Q: The target is a tetratricopeptide repeat protein: MEPTELPDDIYEQIESLSEAGNECSDDDDFEGAIENWRRALALLPEPQLDWVAATWLYASLGDAYYQSADFEMAKDALFTALNCPEGQGNPFIHYMLGKTLLRLDDAGAIDELLRAYMLDGVDIFDGDEDEGPDCLQLLQDRGLVDE

The starting minibinder is: RRREFFEELYFLRGDREERRRERLERVKRILRRMREFAKLIVRHGLFDDHNELFERIKDFAYEEFSGFPEYLEQFRELVEDFIELMERYRRRRR

Modelled complex:
Amino acid sequence: MEPTELPDDIYEQIESLSEAGNECSDDDDFEGAIENWRRALALLPEPQLDWVAATWLYASLGDAYYQSADFEMAKDALFTALNCPEGQGNPFIHYMLGKTLLRLDDAGAIDELLRAYMLDGVDIFDGDEDEGPDCLQLLQDRGLVDE
Amino acid sequence: RRREFFEELYFLRGDREERRRERLERVKRILRRMREFAKLIVRHGLFDDHNELFERIKDFAYEEFSGFPEYLEQFRELVEDFIELMERYRRRRR
């Protein structure tokens, strides 16, 4: 089992790049967000995917790819995040993957949306004013959750 | 809402007692939601429609109960009750 803490200088650099990516994303500059978050990933010691920071960074990349309508890349990033530490217990990752699979006409979408619901209830859907209501309605229409 | 959910992951160095208490509350809510999901399937007779989905979500949910033996036991009972009701439903549909 490897140590669970990053060296302080690497941690600070990743934090700085992560925040720069957040700023880009807040401005709808998803290319800039992706660039910053990929640079942060490159700083992670091997094995890269064993770090909790990788979970956050791949989920953020998935969100940026989704917002850019690059749904295949979003899917790949979000599946990667699920395989990183604590990924399976994160409702945002399951919700974004569920939406991504809907856009790809993949039947697995329902599974992921329902997993997000099991983890966080209606809150994960309410947090997405644009698409959340339709996603929750989809589960309700199938008799999987109460109205 | 991305940042809201990932702050918890990024700051796993927080108060261990508070995080464990928060995890326990999430486990209680997950168990409640799984009970409601099972009840919906039973009430509406949707076993044939949703049996395999229930199995996949059950397998997923077991991971969340790890470390909470009391709630894991309650979840096992829920699953056993559901399977029994499903088998009874299928026998009536001969």
């Amino acid at each position: 089992m490897e140590p669970t803490e990053l060296p302080d200088d690497i941690y600070e650099q990743i934090e700085s790049l992560s925040e720069a990516g957040n700023e880009c994303s807040d401005d709808d500059d998803f290319e800039g967000a992706i660039e910053n978050w990929r640079r942060a990933l490159a700083l992670l010691p091997e094995p890269q995917l064993d770090w909790v920071a990788a979970t956050w960074l791949y989920a953020s990349l998935g969100d940026a790819y989704y917002q850019s309508a690059d749904f295949e890349m979003a899917k790949d990033a979000l599946f990667t995040a699920l395989n990183c530490p604590e990924g399976q217990g994160n409702p945002f990752i399951h919700y974004m993957l569920g939406k991504t699979l809907l856009r790809l006409d993949d039947a697995g979408a329902i599974d992921e949306l329902l997993r997000a619901y099991m983890l966080d209830g209606v809150d994960i859907f309410d947090g997405d004013e644009d698409e959340g209501p339709d996603c929750l309605q989809l589960l309700q229409d199938r008799g999987l959750v109460d109205e | 809402r991305r940042r809201e959910f990932f702050e918890e992951l990024y700051f796993l160095r927080g108060d261990r007692e508070e995080r464990r208490r928060e995890r326990l509350e999430r486990v209680k809510r997950i168990l409640r939601r799984m009970r409601e999901f099972a009840k919906l399937i039973v009430r509406h007779g949707l076993f044939d429609d949703h049996n395999e989905l229930f199995e996949r979500i059950k397998d997923f949910a077991y991971e969340e109960f790890s470390g909470f033996p009391e709630y894991l036991e309650q979840f096992r009972e829920l699953v056993e009750d559901f399977i029994e009701l499903m088998e009874r439903y299928r026998r009536r549909r001969r």

A: Every structure and binding effect here is a computer prediction, not a measurement.

Q: Does changing the binder's Leu9 to Asn, Gly14 to Leu and Leu53 to Ile cost any binding?

A: Yes, predicted binding falls, so the baseline, the best design so far, stays. Asn9 drops the contact with the target's Glu86, and position 14 has no steady partner either way. Leu53 rests on the target's Asp111, Leu114 and Leu144; Ile, branching nearer the backbone, reaches only Leu144.

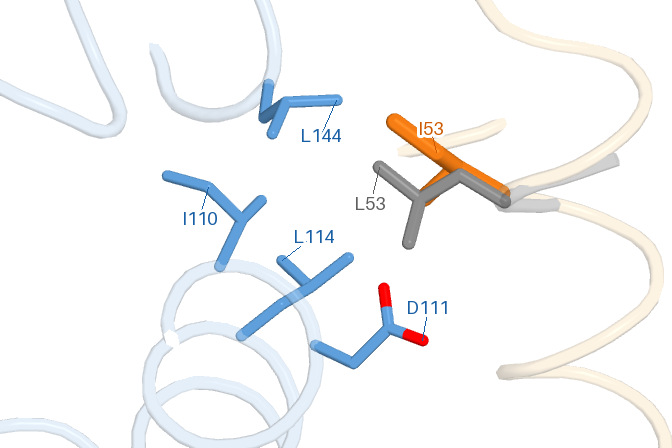
Leu53 to Ile near the target's Asp111, Leu114 and Leu144, with the old side chain gray, the new one orange and target residues blue. In every panel, a dashed line is a polar contact in that particular model; the description keeps to bonds found in a majority of the models.

Q: Are Arg1 to Ile, Phe11 to Tyr and Leu40 to Ile together a gain or a loss?

A: A large predicted loss. Ile1 still meets the target's Gly127, Ile40 keeps its Val145 and Asp146, and position 11 only grazes the target either way. These contacts don't explain the drop.

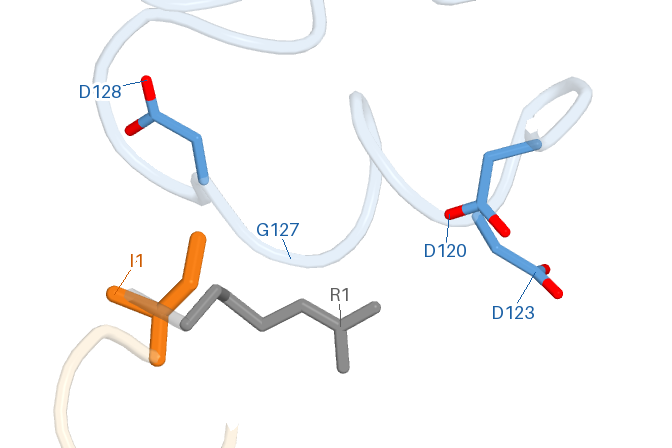
Arg1 to Ile near the target's Asp123, Gly127 and Asp128.

Q: What happens with Arg1 to Pro, Tyr10 to Ala and Leu46 to Thr?

A: Predicted binding stays about level, and the baseline stands. Position 1 moves from the target's Gly127 to Phe92, and Thr46 loses a marginal contact. Ala10 gives up the target's Trp56, but the binder shifts and its Phe5 takes that partner, perhaps compensating.

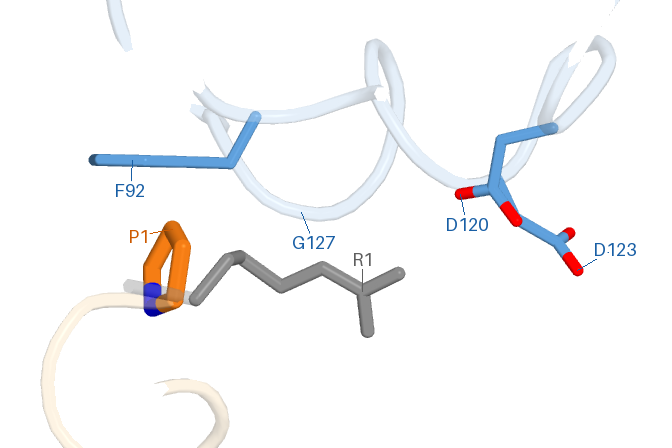
Arg1 to Pro near the target's Phe92 and Gly127.

Q: Is there a cost to Arg2 to Trp, Arg3 to His and Phe6 to Leu?

A: Yes, a large one in the model. Trp2 packs on the target but lacks arginine's salt bridge to the target's Asp63 and hydrogen bonds to Asn22 and Ser60. His3 loses a salt bridge to the target's Glu19, and Leu6 covers less nonpolar surface. Removing positive charge from this acidic region plausibly hurts.

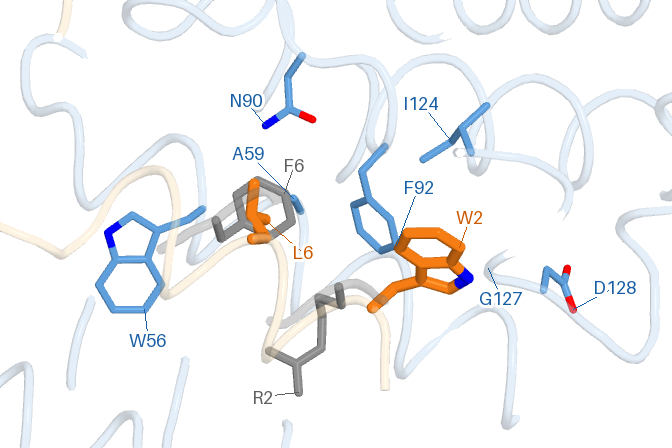
Arg2 to Trp and Phe6 to Leu near the target's Trp56, Phe92 and Ile124.

Q: Gain or loss for Arg2 to Ser, Ile30 to Tyr and His50 to Phe?

A: Seemingly a heavy loss, with no reliable placement predicted. Ser cannot replace Arg2's salt bridge, Tyr may crowd the target's Leu119, and Phe cannot make His50's hydrogen bond to the backbone of the target's Arg142. Any could be responsible.

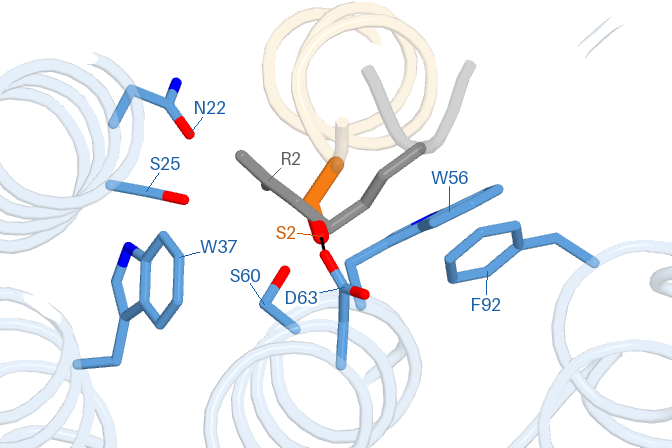
Arg2 to Ser near the target's Asn22, Ser60 and Asp63.

Q: Suppose we introduce Tyr10 to His, Met34 to Asn and Phe60 to Tyr?

A: Predicted binding drops sharply, again without a trustworthy arrangement. The original side chains lie on the target's Trp56, Met118 and Leu119, respectively. Each replacement adds polarity, which may suit those greasy surfaces poorly.

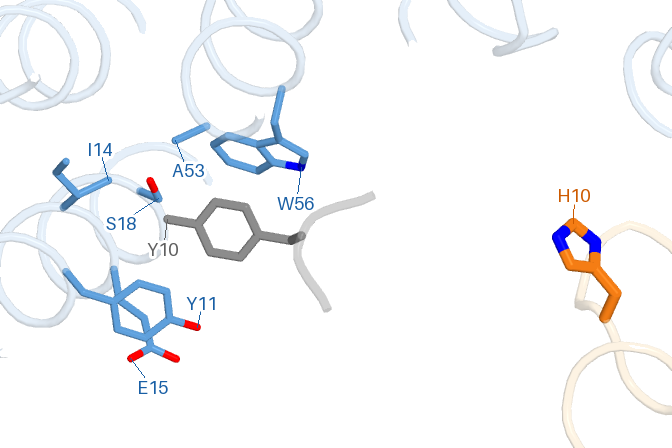
Tyr10 to His, overlaid on the baseline's pose, near the target's Ala53 and Trp56.

Q: Do Arg1 to Ser, Leu9 to Asn and Phe60 to Trp cost anything?

A: No, predicted binding improves, and all three enter the baseline. Ser1 and Asn9 have no steady contacts. Trp60 keeps Phe's packing on the target's Arg115 and Leu119, trades His94 for Met118, and hydrogen-bonds to Gln88. A larger ring with a hydrogen-bond donor may suit this mixed surface, though the binder also shifts and no replacement is isolated.

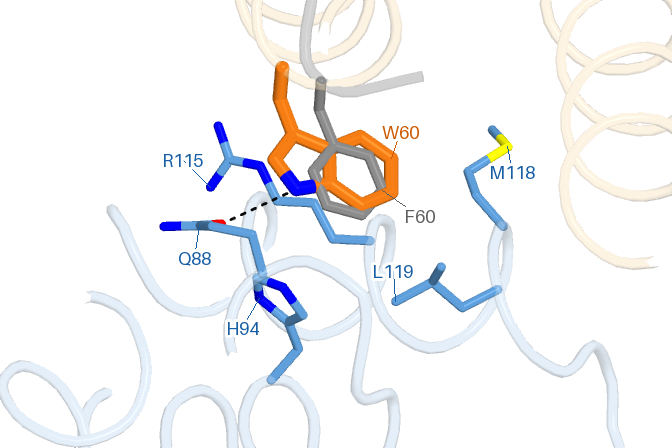
Phe60 to Trp near the target's Gln88, Arg115, Met118 and Leu119.

Q: Which way does binding go with Arg2 to Phe, Tyr10 to Glu and Ile30 to Val?

A: Seemingly down in the model, so the baseline holds. Phe2 exchanges the salt bridge with the target's Asp63 for packing on Ala59 and Phe92. In the shifted baseline, Tyr10 lies on the target's Pro91, Phe92 and Ile124 and hydrogen-bonds to Asn90 and Asp120. Glu10 keeps none of this, perhaps repelled by that aspartate. Val30 retains the target's Leu119 and adds Met118.

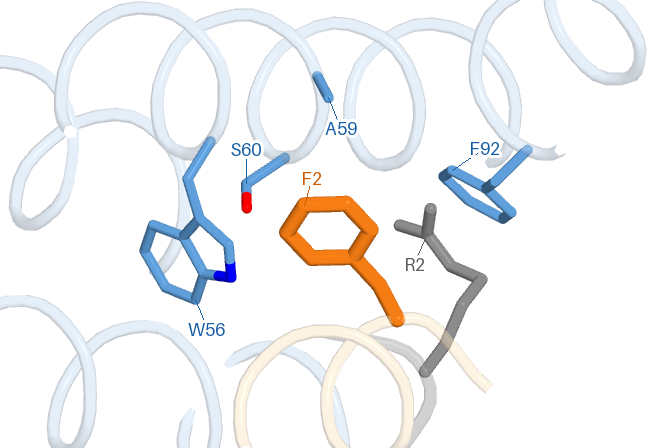
Arg2 to Phe, with the old binder overlaid on the new pose, near the target's Ala59 and Phe92.

Q: What follows from Arg29 to Asn, Arg33 to Lys and Ile57 to Gln?

A: Predicted binding increases, making this the baseline. Where Arg29 only brushes the target, Asn29 hydrogen-bonds to the backbone of its Leu119. Lys33 bonds to the target's Tyr117 instead of the Met118 backbone. Gln57 gives up some packing but keeps the target's Leu114 and hydrogen-bonds to Asp111 and Arg115. Amides may fit these polar edges of the hydrophobic patch, but the credit is shared.

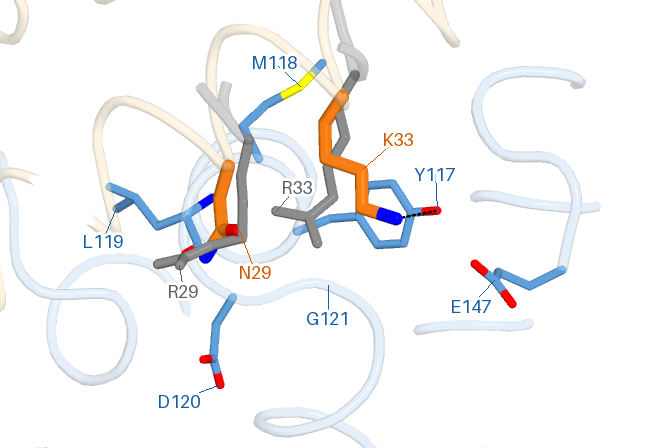
Arg33 to Lys and Arg29 to Asn near the target's Tyr117, Met118 and Leu119.

Q: Is binding lost with Glu8 to Met, Leu46 to Arg and Leu53 to Ile?

A: Yes, the model favors the baseline. Unlike Glu8, Met8 packs on the target's Ser18 and Trp56, while Arg46 only skims its Arg142. Ile53 again loses the target's Asp111 and Leu114. The binder shifts, and its Ser1 and Arg3 lose hydrogen bonds.

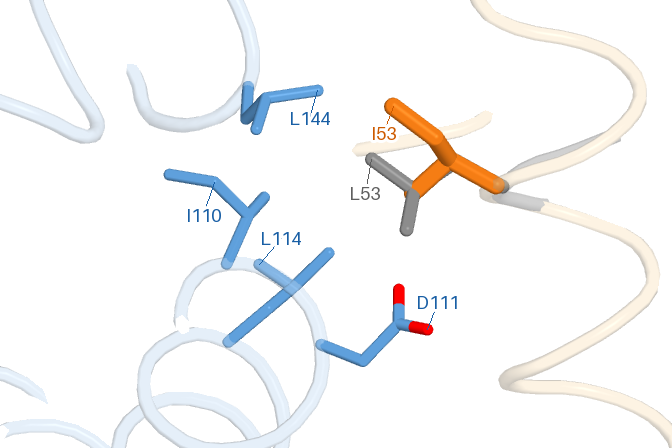
Leu53 to Ile near the target's Ile110, Asp111, Leu114 and Leu144.

Q: Do Arg3 to Ile, Glu8 to Met and Leu53 to Ile make a gain or a loss?

A: A predicted loss. Arg3 in the baseline forms a salt bridge with the target's Asp63 and hydrogen bonds with Asn22 and Ser60; Ile3 merely packs on Phe92. Met8 and Ile53 behave as in the previous step, and the binder shifts again.

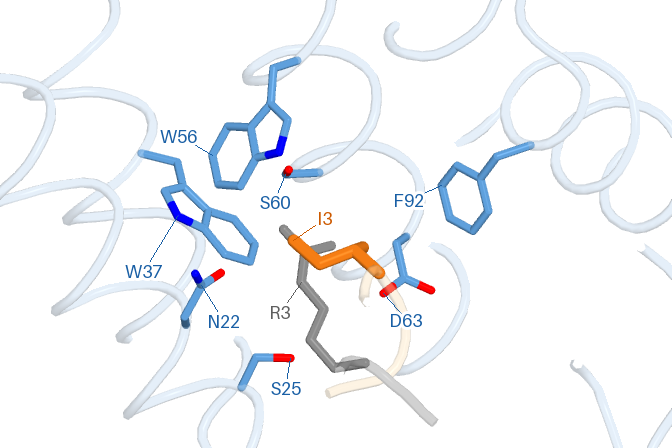
Arg3 to Ile near the target's Asn22, Ser60, Asp63 and Phe92.

Q: And if we introduce Glu8 to Met, Leu46 to Arg and Arg76 to Glu?

A: Predicted binding decreases. Met8 meets the target's Ser18, Glu19 and Trp56, Arg46 hardly engages, and position 76 has no steady contact either way. Every step with Met8 shifts the binder and ranks lower, so its added packing may displace better contacts, though it never appears alone.

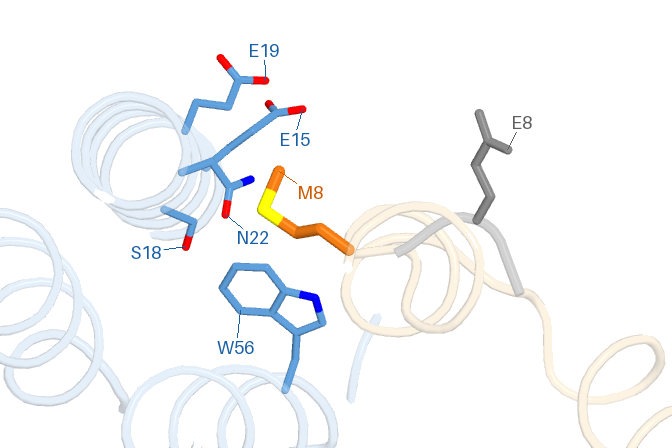
Glu8 to Met, with the old binder overlaid on the new pose, near the target's Ser18, Glu19 and Trp56.

Q: Do Phe11 to Pro, Asn29 to Asp and Leu40 to Glu carry a cost?

A: Yes, a steep predicted one. Phe11 now sits against the target's Trp56, Ala59, Ser60 and Phe92, and Pro11 abandons them all. Asp29 loses the bond to the target's Leu119 backbone, and Glu40 leaves its Val145 and Asp146. Both add negative charge facing an acidic target, which probably compounds the lost packing.

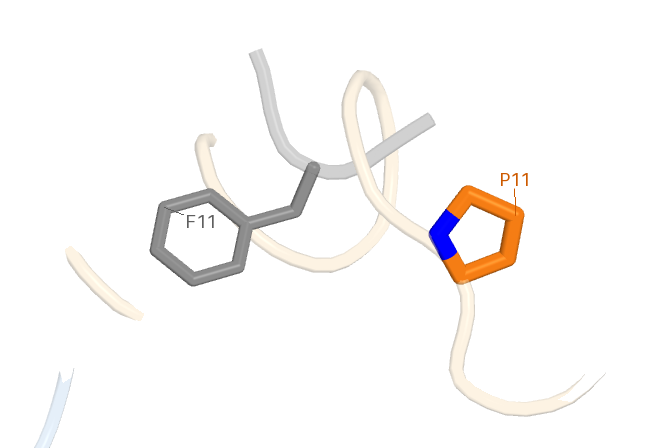
Phe11 to Pro, with the old binder overlaid on the new pose and no target residue near enough to draw.

Q: Gain or loss with Phe6 to Ile, His50 to Met and Gln57 to Asp?

A: Seemingly a major loss, with no dependable complex predicted. Ile removes the ring lying on the target's Phe92 and Ile124, Met cannot supply His50's hydrogen bond, and Asp57 may be repelled by the target's Asp111.

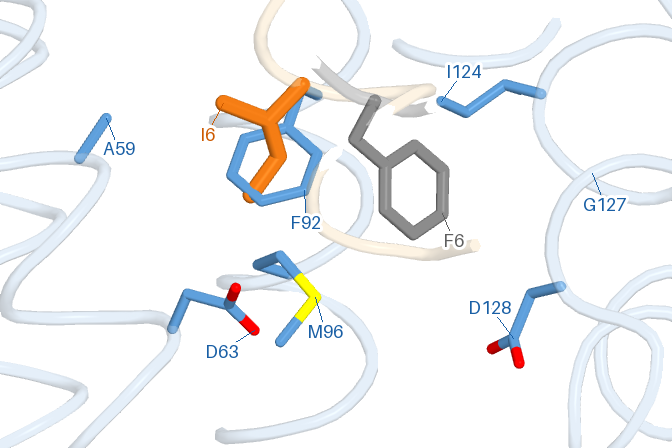
Phe6 to Ile, overlaid on the baseline's pose, near the target's Phe92 and Ile124.

Q: What happens with Arg2 to Asn, Phe6 to Trp and Lys33 to Met?

A: Predicted binding falls steeply. Asn2 loses the salt bridge to the target's Asp63, while Trp6 keeps Phe's partners. Met33 still packs on the target's Tyr117 and Met118 but loses the hydrogen bond. The missing charges and polar bonds are plausible causes.

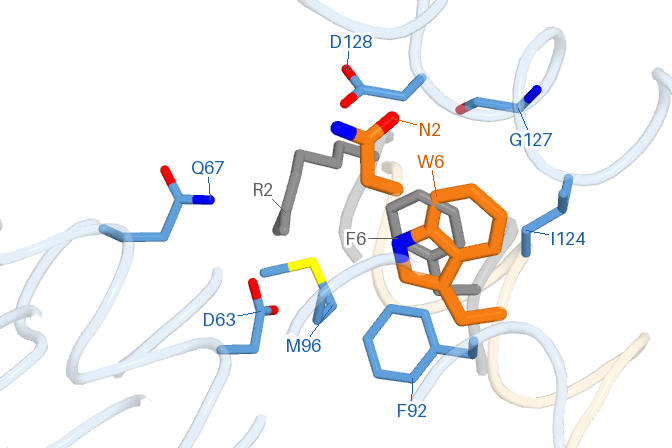
Phe6 to Trp and Arg2 to Asn near the target's Asp63, Phe92 and Ile124.

Q: Which design comes out best?

A: The one carrying Arg1 to Ser, Leu9 to Asn, Arg29 to Asn, Arg33 to Lys, Ile57 to Gln and Phe60 to Trp. It is predicted to bind far better than the start, with a confidently modelled interface: SRREFFEENYFLRGDREERRRERLERVKNILRKMREFAKLIVRHGLFDDHNELFERQKDWAYEEFSGFPEYLEQFRELVEDFIELMERYRRRRR

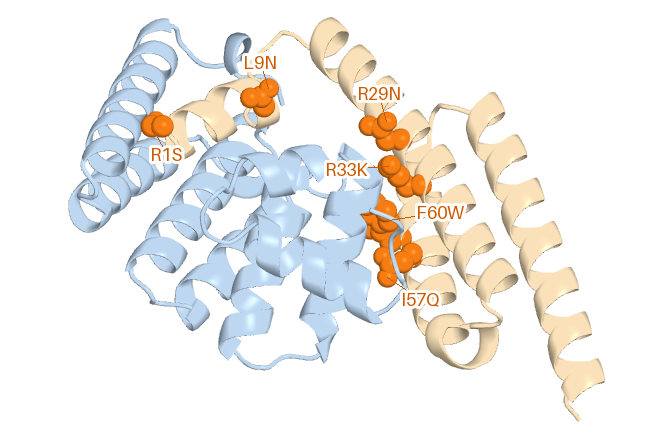
The final complex, with the target pale blue, the binder pale orange and changed side chains as orange spheres.

Q: What does this target want from a binder?

A: The predictions favor covering two hydrophobic patches. The binder's aromatic Phe6, Tyr10 and Phe11 surround the target's Phe92. Its Ile30, Met34, Phe37, Leu53 and Trp60 cover the target's Leu114, Met118 and Leu119, with Leu40 nearby on Val145.

Around those patches, they favor arginines at binder positions 2 and 3 for the target's Asp63, and hydrogen bonds from the binder's Asn29, Lys33, His50 and Gln57. They disfavor removing those arginines, shrinking the aromatics in the final pose, placing acids at binder positions 10, 29, 40 or 57, and using Met8 or Ile53. Since replacements always come in groups, each individual preference remains an inference.